A phenylalanine on a proline-flanked loop is the landmark of this site on a DUF6916 domain-containing protein from Methylobacter. Beside the loop lie strands that offer hydrophobic side chains, acidic groups and backbone. The binder is a helical miniprotein of 76 residues. Every structure and binding effect here, however believable, is computed rather than measured.

Target sequence: MNLSLEQASPLVGTNFTIHTQAGLIDLQLIDVAELPRRNIPEQFRTPLSLVFTGPPDILLLQDIYLVEHAELGQHQWLMGPILSINPGVNDNKLYYEIMFA

Starting binder sequence: MSEEREIFFEIFNRLYEKFSPYLDKGQKKALESMKKQLAESGNSEEGIELLIQFFTRIWVKNGIDDEEAAEIFKLL

Predicted structure:
């Protein structure tokens, strides 16, 4: 499933369940934005970034995860850790990104 | 191995060569895992979409501007 900005924006604030080898982990979607194309080939869509927060004591490395959402169902998506979007603020959270392209 | 899969893995290897200067160890490991999964699944549409997402992210985050890399990327 390749989400649009219009499909993802209403989901900000909701939880996504990530299936891991250690069990289920809930992440909260906190931001949805289209990114500048940066001269990617024209055949590819404008990238859409979904940013999530998760618990500070569990680190998910970049990988393909089975991701579940009440409104979207189950999908295998590439997700990886990113730096906090609030630099200089220790909010005791880990940050992740899924990018649709 | 089918001819389509052989052509795909040649494209994959050319992409890897072009993008490798921008990848850290974890990203390289994730990419090798994706390559293995595609080999096992017969180059599924879902697997190809994940590769496009992977390389697009690297492209955008690093501001890549390389005409040869773009030509190879278009082959996905």
């Amino acid at each position: 499933m390749n989400l649009s900005l219009e499909q993802a924006s209403p989901l900000v604030g909701t939880n996504f369940t990530i299936h891991t080898q250690a069990g289920l982990i809930d992440l909260q979607l906190i931001d949805v934005a289209e990114l500048p194309r940066r001269n990617i080939p024209e055949q590819f869509r404008t990238p859409l970034s979904l940013v999530f927060t998760g618990p500070p004591d569990i680190l998910l490395l970049q990988d393909i995860y089975l991701v579940e959402h009440a409104e979207l169902g189950q999908h295998q998506w590439l997700m990886g850790p990113i730096l906090s979007i609030n630099p200089g603020v220790n909010d005791n959270k880990l940050y992740y990104e899924i990018m649709f392209a | 191995m089918s001819e389509e899969r052989e052509i795909f893995f040649e494209i994959f290897n050319r992409l890897y060569e072009k993008f490798s200067p921008y990848l850290d160890k974890g990203q390289k490991k994730a990419l090798e895992s994706m390559k293995k999964q595609l080999a096992e699944s017969g180059n599924s549409e879902e697997g190809i979409e994940l590769l496009i997402q992977f390389f697009t992210r690297i492209w955008v985050k690093n501001g890549i501007d390389d005409e040869e890399a773009a030509e190879i990327f278009k082959l996905l």

At the start, binder helix 2 meets target Q62 and I64, helix 3 runs from the strands to the loop, and helix 4 rests against target P41, Q43 and F44. Each variant makes one swap in the template, the best design so far. Target residues are labelled as such, and all others are the binder's.

## F54L

F54, in helix 3, rests against target L78. Is the F54L variant predicted to bind less well than the template?

Yes, less well. Leucine still reaches target L78. M34 gains contact with that residue and I52 with target A101, while T56 loses target I40. The smaller side chain may let the interface settle less favorably. The template stays.

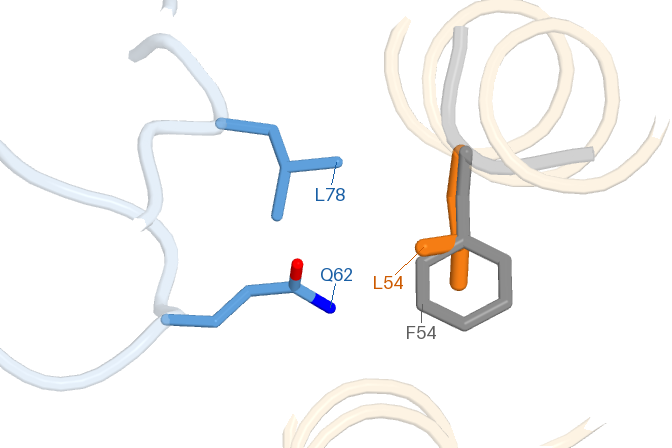
F54L beside target Q62 and L78, with the old side chain gray, the new one orange and target residues blue. The close-ups each come from a single predicted structure, whose polar contacts are dashed; the text counts only contacts that most of the models share.

## G26R

G26, in helix 2, has no lasting contact with the target. Is G26R a predicted upgrade?

No, it is a steep downgrade, and the binder has no reliable modelled placement. Lost contacts cannot explain this. Arginine may need room that glycine leaves empty, or may disturb the local backbone.

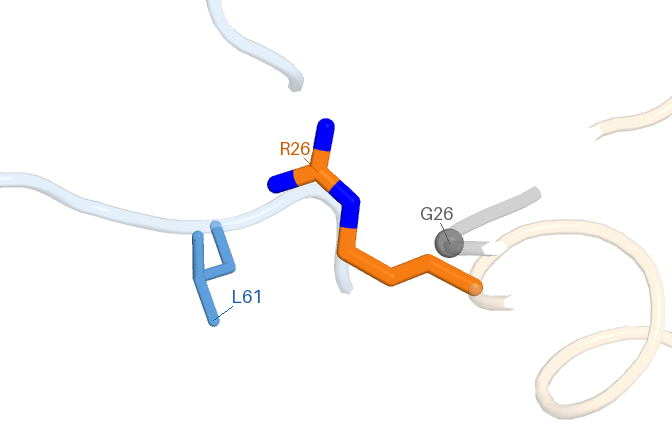
G26R near target L61.

## F73L

F73, in helix 4, lies against target P41 and F44. Would the binder be expected to bind better or worse after F73L?

Better. Leucine keeps both partners. T56 loses target P47, but Q53 now touches target L78 and hydrogen-bonds to the backbone of target L78 and M99. A smaller hydrophobic group at the loop plausibly lets helix 3 sit better on the strands. F73L joins the template.

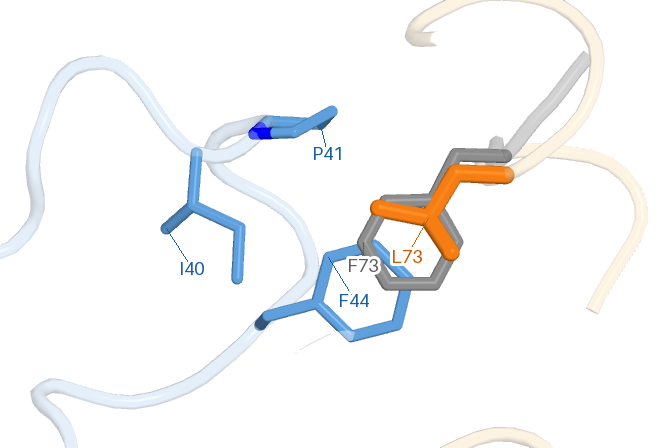
F73L with target I40, P41 and F44.

## Q53E

Q53, in helix 3, now holds those backbone hydrogen bonds to target L78 and M99. Any predicted binding penalty from Q53E?

Yes, a heavy one, and the complex cannot be modelled with confidence. Glutamate has nearly the shape of glutamine, but it cannot donate hydrogen bonds as the amide does. It probably also brings a charge into a sheltered spot.

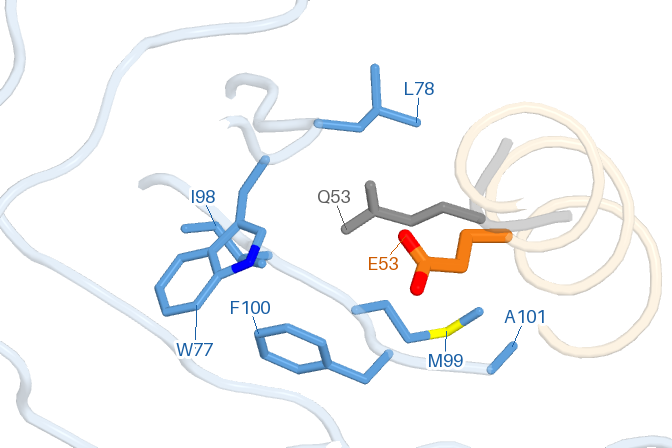
Q53E among target W77, L78, I98, M99, F100 and A101.

## F54L alongside L73

F54 still touches target L78 in the template that carries L73. Does the F54L variant bind less well here, by prediction?

No, about as well. Leucine keeps target L78, and A30 loses target Q62. The same swap cost something earlier, so its effect seems to depend on the rest of the interface. The template keeps F54.

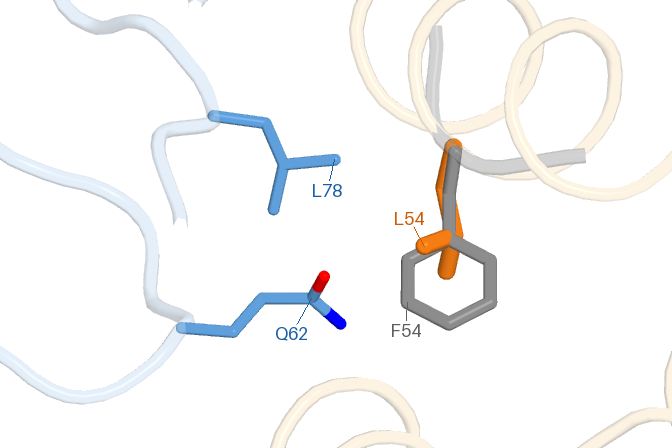
F54L in the L73 background, with target Q62 and L78.

## Q53Y

The amide of Q53 sits against target L78 and bonds to the target's backbone. Is Q53Y an upgrade for predicted binding?

No, it is a large downgrade, with no dependable binding arrangement. Tyrosine can form hydrogen bonds, but its rigid ring likely cannot fit the space or place its hydroxyl where the amide was.

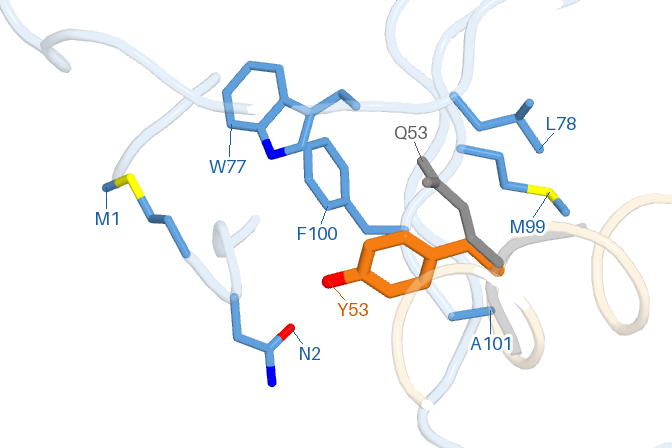
Q53Y with target M1, N2, W77, L78, M99, F100 and A101.

## I52Y

I52, in helix 3, leans on target F44. Should predicted binding be better or worse after I52Y?

Much worse, and where the binder sits becomes uncertain. An aromatic partner for a phenylalanine sounds reasonable, but this space seems shaped for the compact, branched isoleucine.

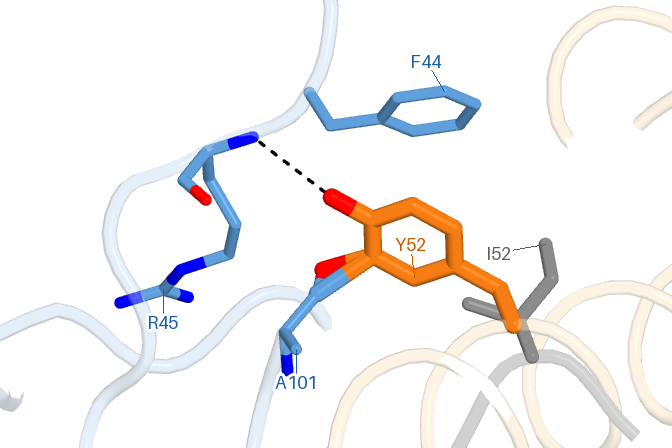
I52Y near target F44, R45 and A101.

## Q53R

Q53 links helix 3 to the backbone of target L78 and M99. Does Q53R carry a predicted binding penalty?

Yes, a severe one. Arginine gives up both links, bonding instead to the backbone of target M1 and touching target F100. T56 trades target F44 for target M99, and V60 loses target P47. Taken with glutamate and tyrosine, this suggests that the position needs a neutral amide of glutamine's length.

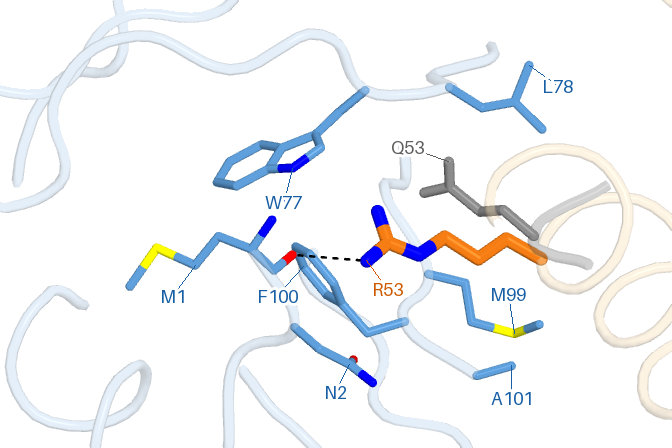
Q53R with target M1, N2, W77, L78, M99, F100 and A101.

## W59K

W59, in helix 3, covers target N39 and I40 and hydrogen-bonds to the backbone of target R38. Is the W59K variant expected to bind less well than the template?

Yes, far less well, and no trustworthy complex emerges. Tryptophan combines a broad face with a precisely held hydrogen-bond donor. Flexible lysine probably replaces neither, and its charge may be unwelcome beside the target's arginines.

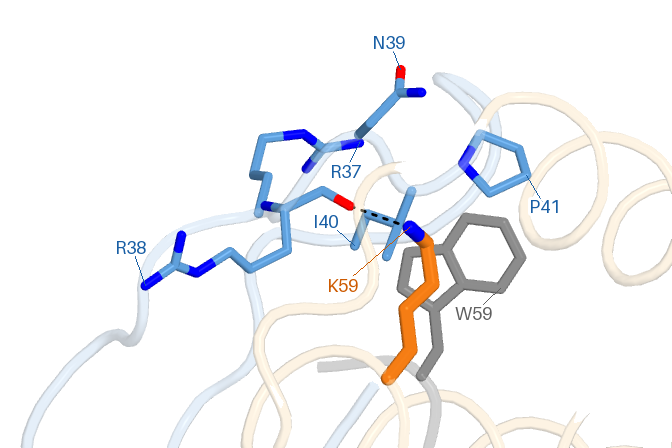
W59K along target R37, R38, N39, I40 and P41.

## A70M

A70, in helix 4, only grazes target P41. Is A70M a predicted upgrade over the template?

No, it is a downgrade. Methionine makes fuller contact with target P41, and I52 reaches target A101. However, Q53 loses both its contact and its hydrogen bond with target L78, and T56 loses target F44. Extra bulk at the loop may shift helix 3 out of position.

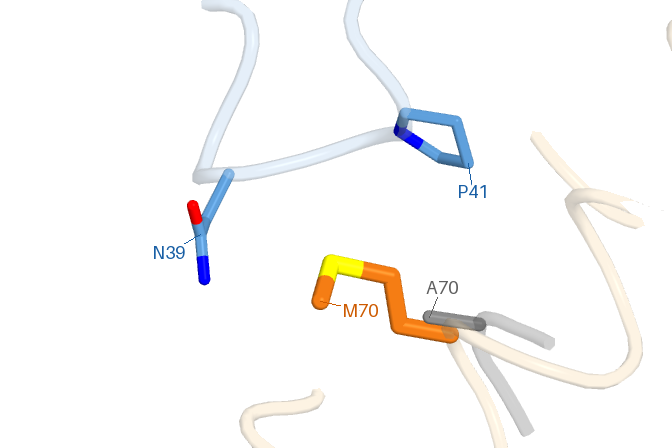
A70M beside target N39 and P41.

## K74Q

K74, in helix 4, lies along target P41 and Q43, with a backbone hydrogen bond to the latter. Would modelled binding be better or worse after K74Q?

Far worse. Glutamine touches the same residues, but that hydrogen bond disappears, and Q53 loses its hold on target L78 and M99. Lysine may help set the binder's angle against the loop, though the contacts do not show why a backbone bond should depend on the side chain.

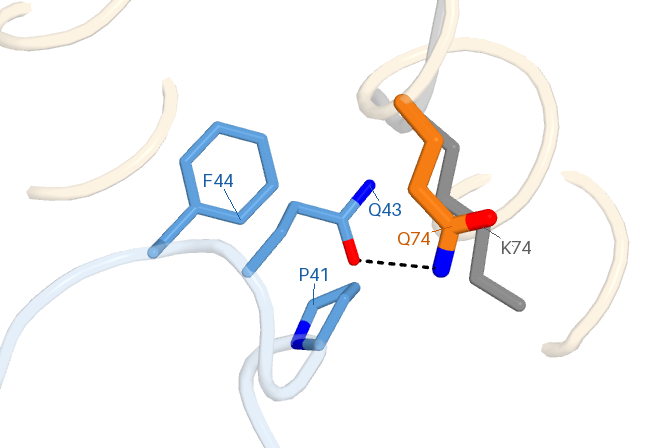
K74Q with target P41, Q43 and F44.

## I52K

I52 presents a hydrophobic surface to target F44. Any computed binding penalty from I52K?

Yes, a large one. Lysine still touches target F44, but T56 exchanges that residue for target P47. Q53 loses its side-chain contact with target L78 and its hydrogen bond to target M99. A long, charged chain seems a poor substitute for isoleucine's firm shape.

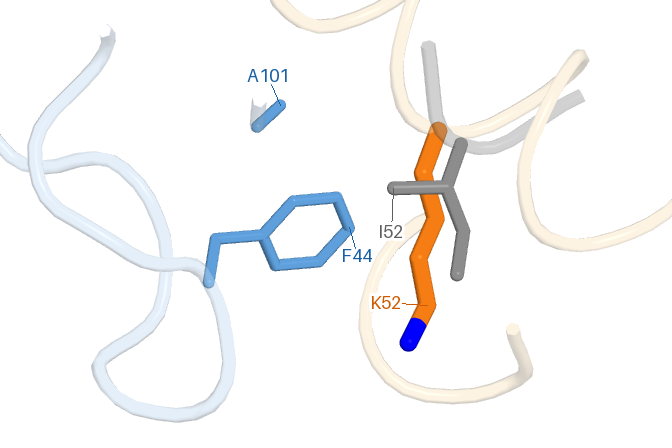
I52K with target F44 and A101.

## L50I

L50, in helix 3, contacts target I64 in the current template. Is the L50I variant predicted to bind less well?

No, it is predicted to bind better. Isoleucine keeps target I64 and adds target W77. Q37 gains a hydrogen bond to target D63, and Q53 gains contact with target F100. Branching closer to the backbone appears to suit this hydrophobic patch. L50I is carried forward with F73L.

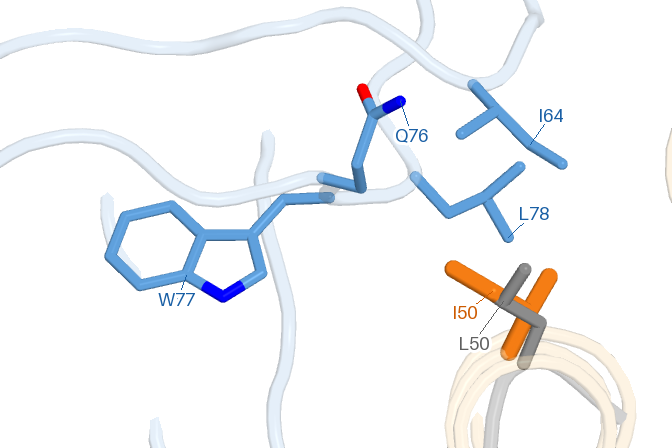
L50I among target I64, Q76, W77 and L78.

## S33K

S33, in helix 2, just brushes target D63. Is S33K an upgrade in predicted binding?

No, it is a downgrade. Lysine lies against target D63 and forms a salt bridge with it, but Q37 loses its hydrogen bond to that aspartate. The new pair may simply displace the old one, at the added cost of immobilizing a flexible side chain.

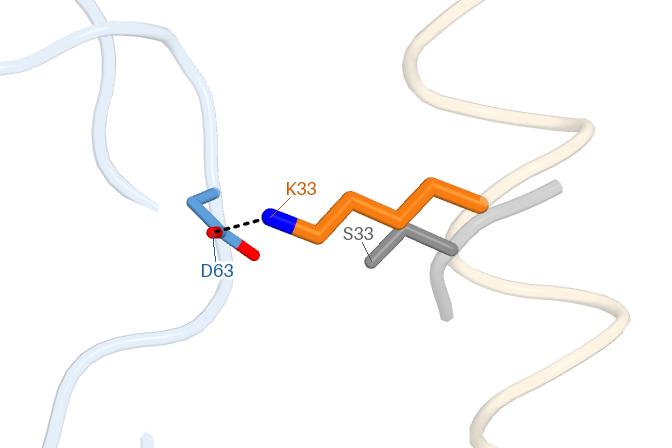
S33K beside target D63.

## Q27N

Q27, in helix 2, makes only glancing contact with target Q62. Is binding expected to be better or worse after Q27N?

Worse, apparently. Asparagine hydrogen-bonds to target Q62, while Q53 loses target F100. Perhaps a bond at the edge is worth less than packing at the center, but the contacts leave the cause open.

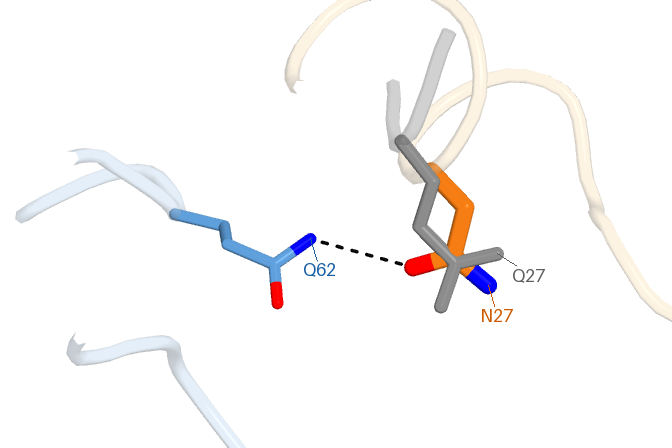
Q27N beside target Q62.

## I52L

I52 still rests on target F44. Does I52L, a change of branching alone, bring a predicted binding penalty?

Yes, a big one. Leucine keeps target F44 and adds target A101, but Q53 loses target F100, T56 loses target F44, and L73 loses target P41. Since tyrosine and lysine also fare badly, isoleucine's exact shape seems to matter, and hydrophobicity alone is not enough.

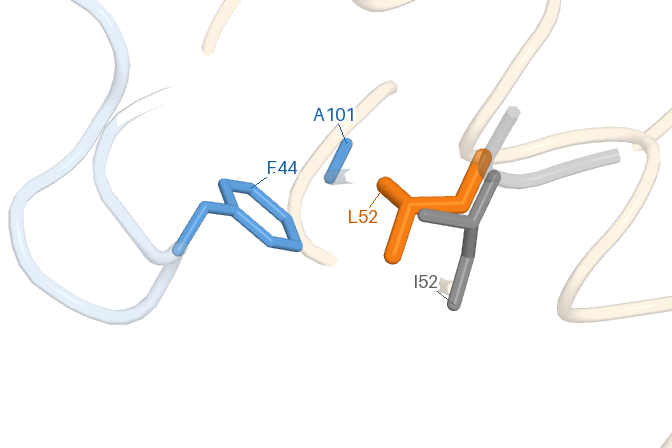
I52L with target F44 and A101.

## A70F

A70 sits at the fringe of target P41. Does the A70F variant bind less well than the template in the prediction?

Yes, much less well. The ring settles against target P41, I52 reaches target A101, and L76 reaches target F44. Yet Q53 loses its grip on target L78 and M99. As with methionine, filling this gap seems to pry helix 3 from its place on the strands.

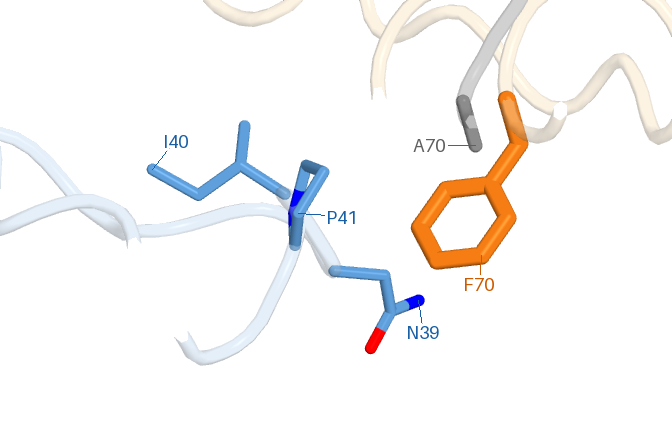
A70F with target N39, I40 and P41.

## R5K

R5, in helix 1, makes no persistent contact with the target. Is R5K a predicted upgrade?

No, it is a sideways move. Lysine also stays clear of the target, and keeping the charge away from the interface would be expected to change little. The template keeps R5.

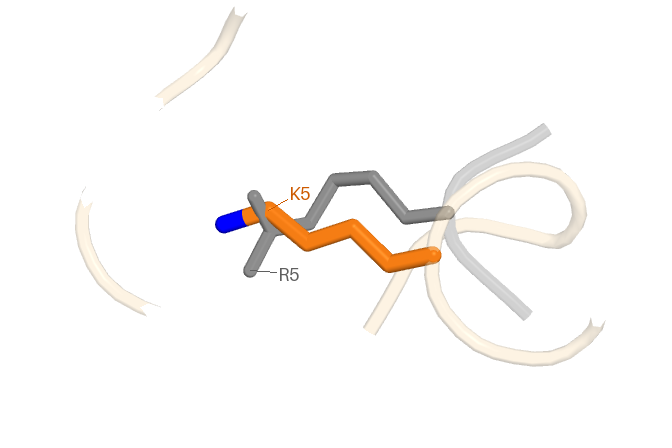
R5K, with no target residue close enough to be drawn.

## What the target wants

The best design is L50I+F73L. It is predicted to bind far better than the start, with a confidently modelled interface.

Final binder sequence: MSEEREIFFEIFNRLYEKFSPYLDKGQKKALESMKKQLAESGNSEEGIEILIQFFTRIWVKNGIDDEEAAEILKLL

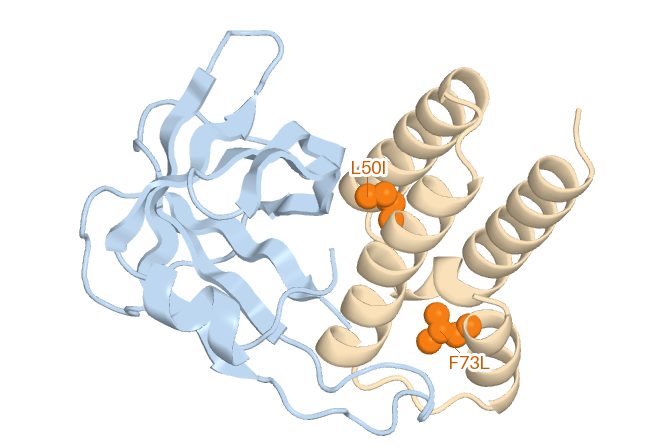
The whole final complex, with the target pale blue, the binder pale orange and the swapped side chains, I50 and L73, as orange spheres.

On the strands, the predictions favor glutamine at binder position 53, hydrogen-bonded to the backbone of target L78 and M99, and isoleucine at 50 against target I64 and W77. Position 54 takes phenylalanine against target L78, with leucine comparable once L73 is present. R57 and K61 form salt bridges with target E97, though no variant tests them.

At the loop, the predictions favor isoleucine at 52 against target F44, tryptophan at 59 along target R38 to P41, leucine at 73 against target P41 and F44, and lysine at 74 beside target Q43.

They disfavor bulk at 70, arginine in place of G26, and charged or aromatic replacements at 52 and 53. Even leucine at 52 is costly. They also disfavor the new polar contacts offered by K33 and N27. Against this target, an added contact tends to be a poor trade when it loosens Q53 from the strands.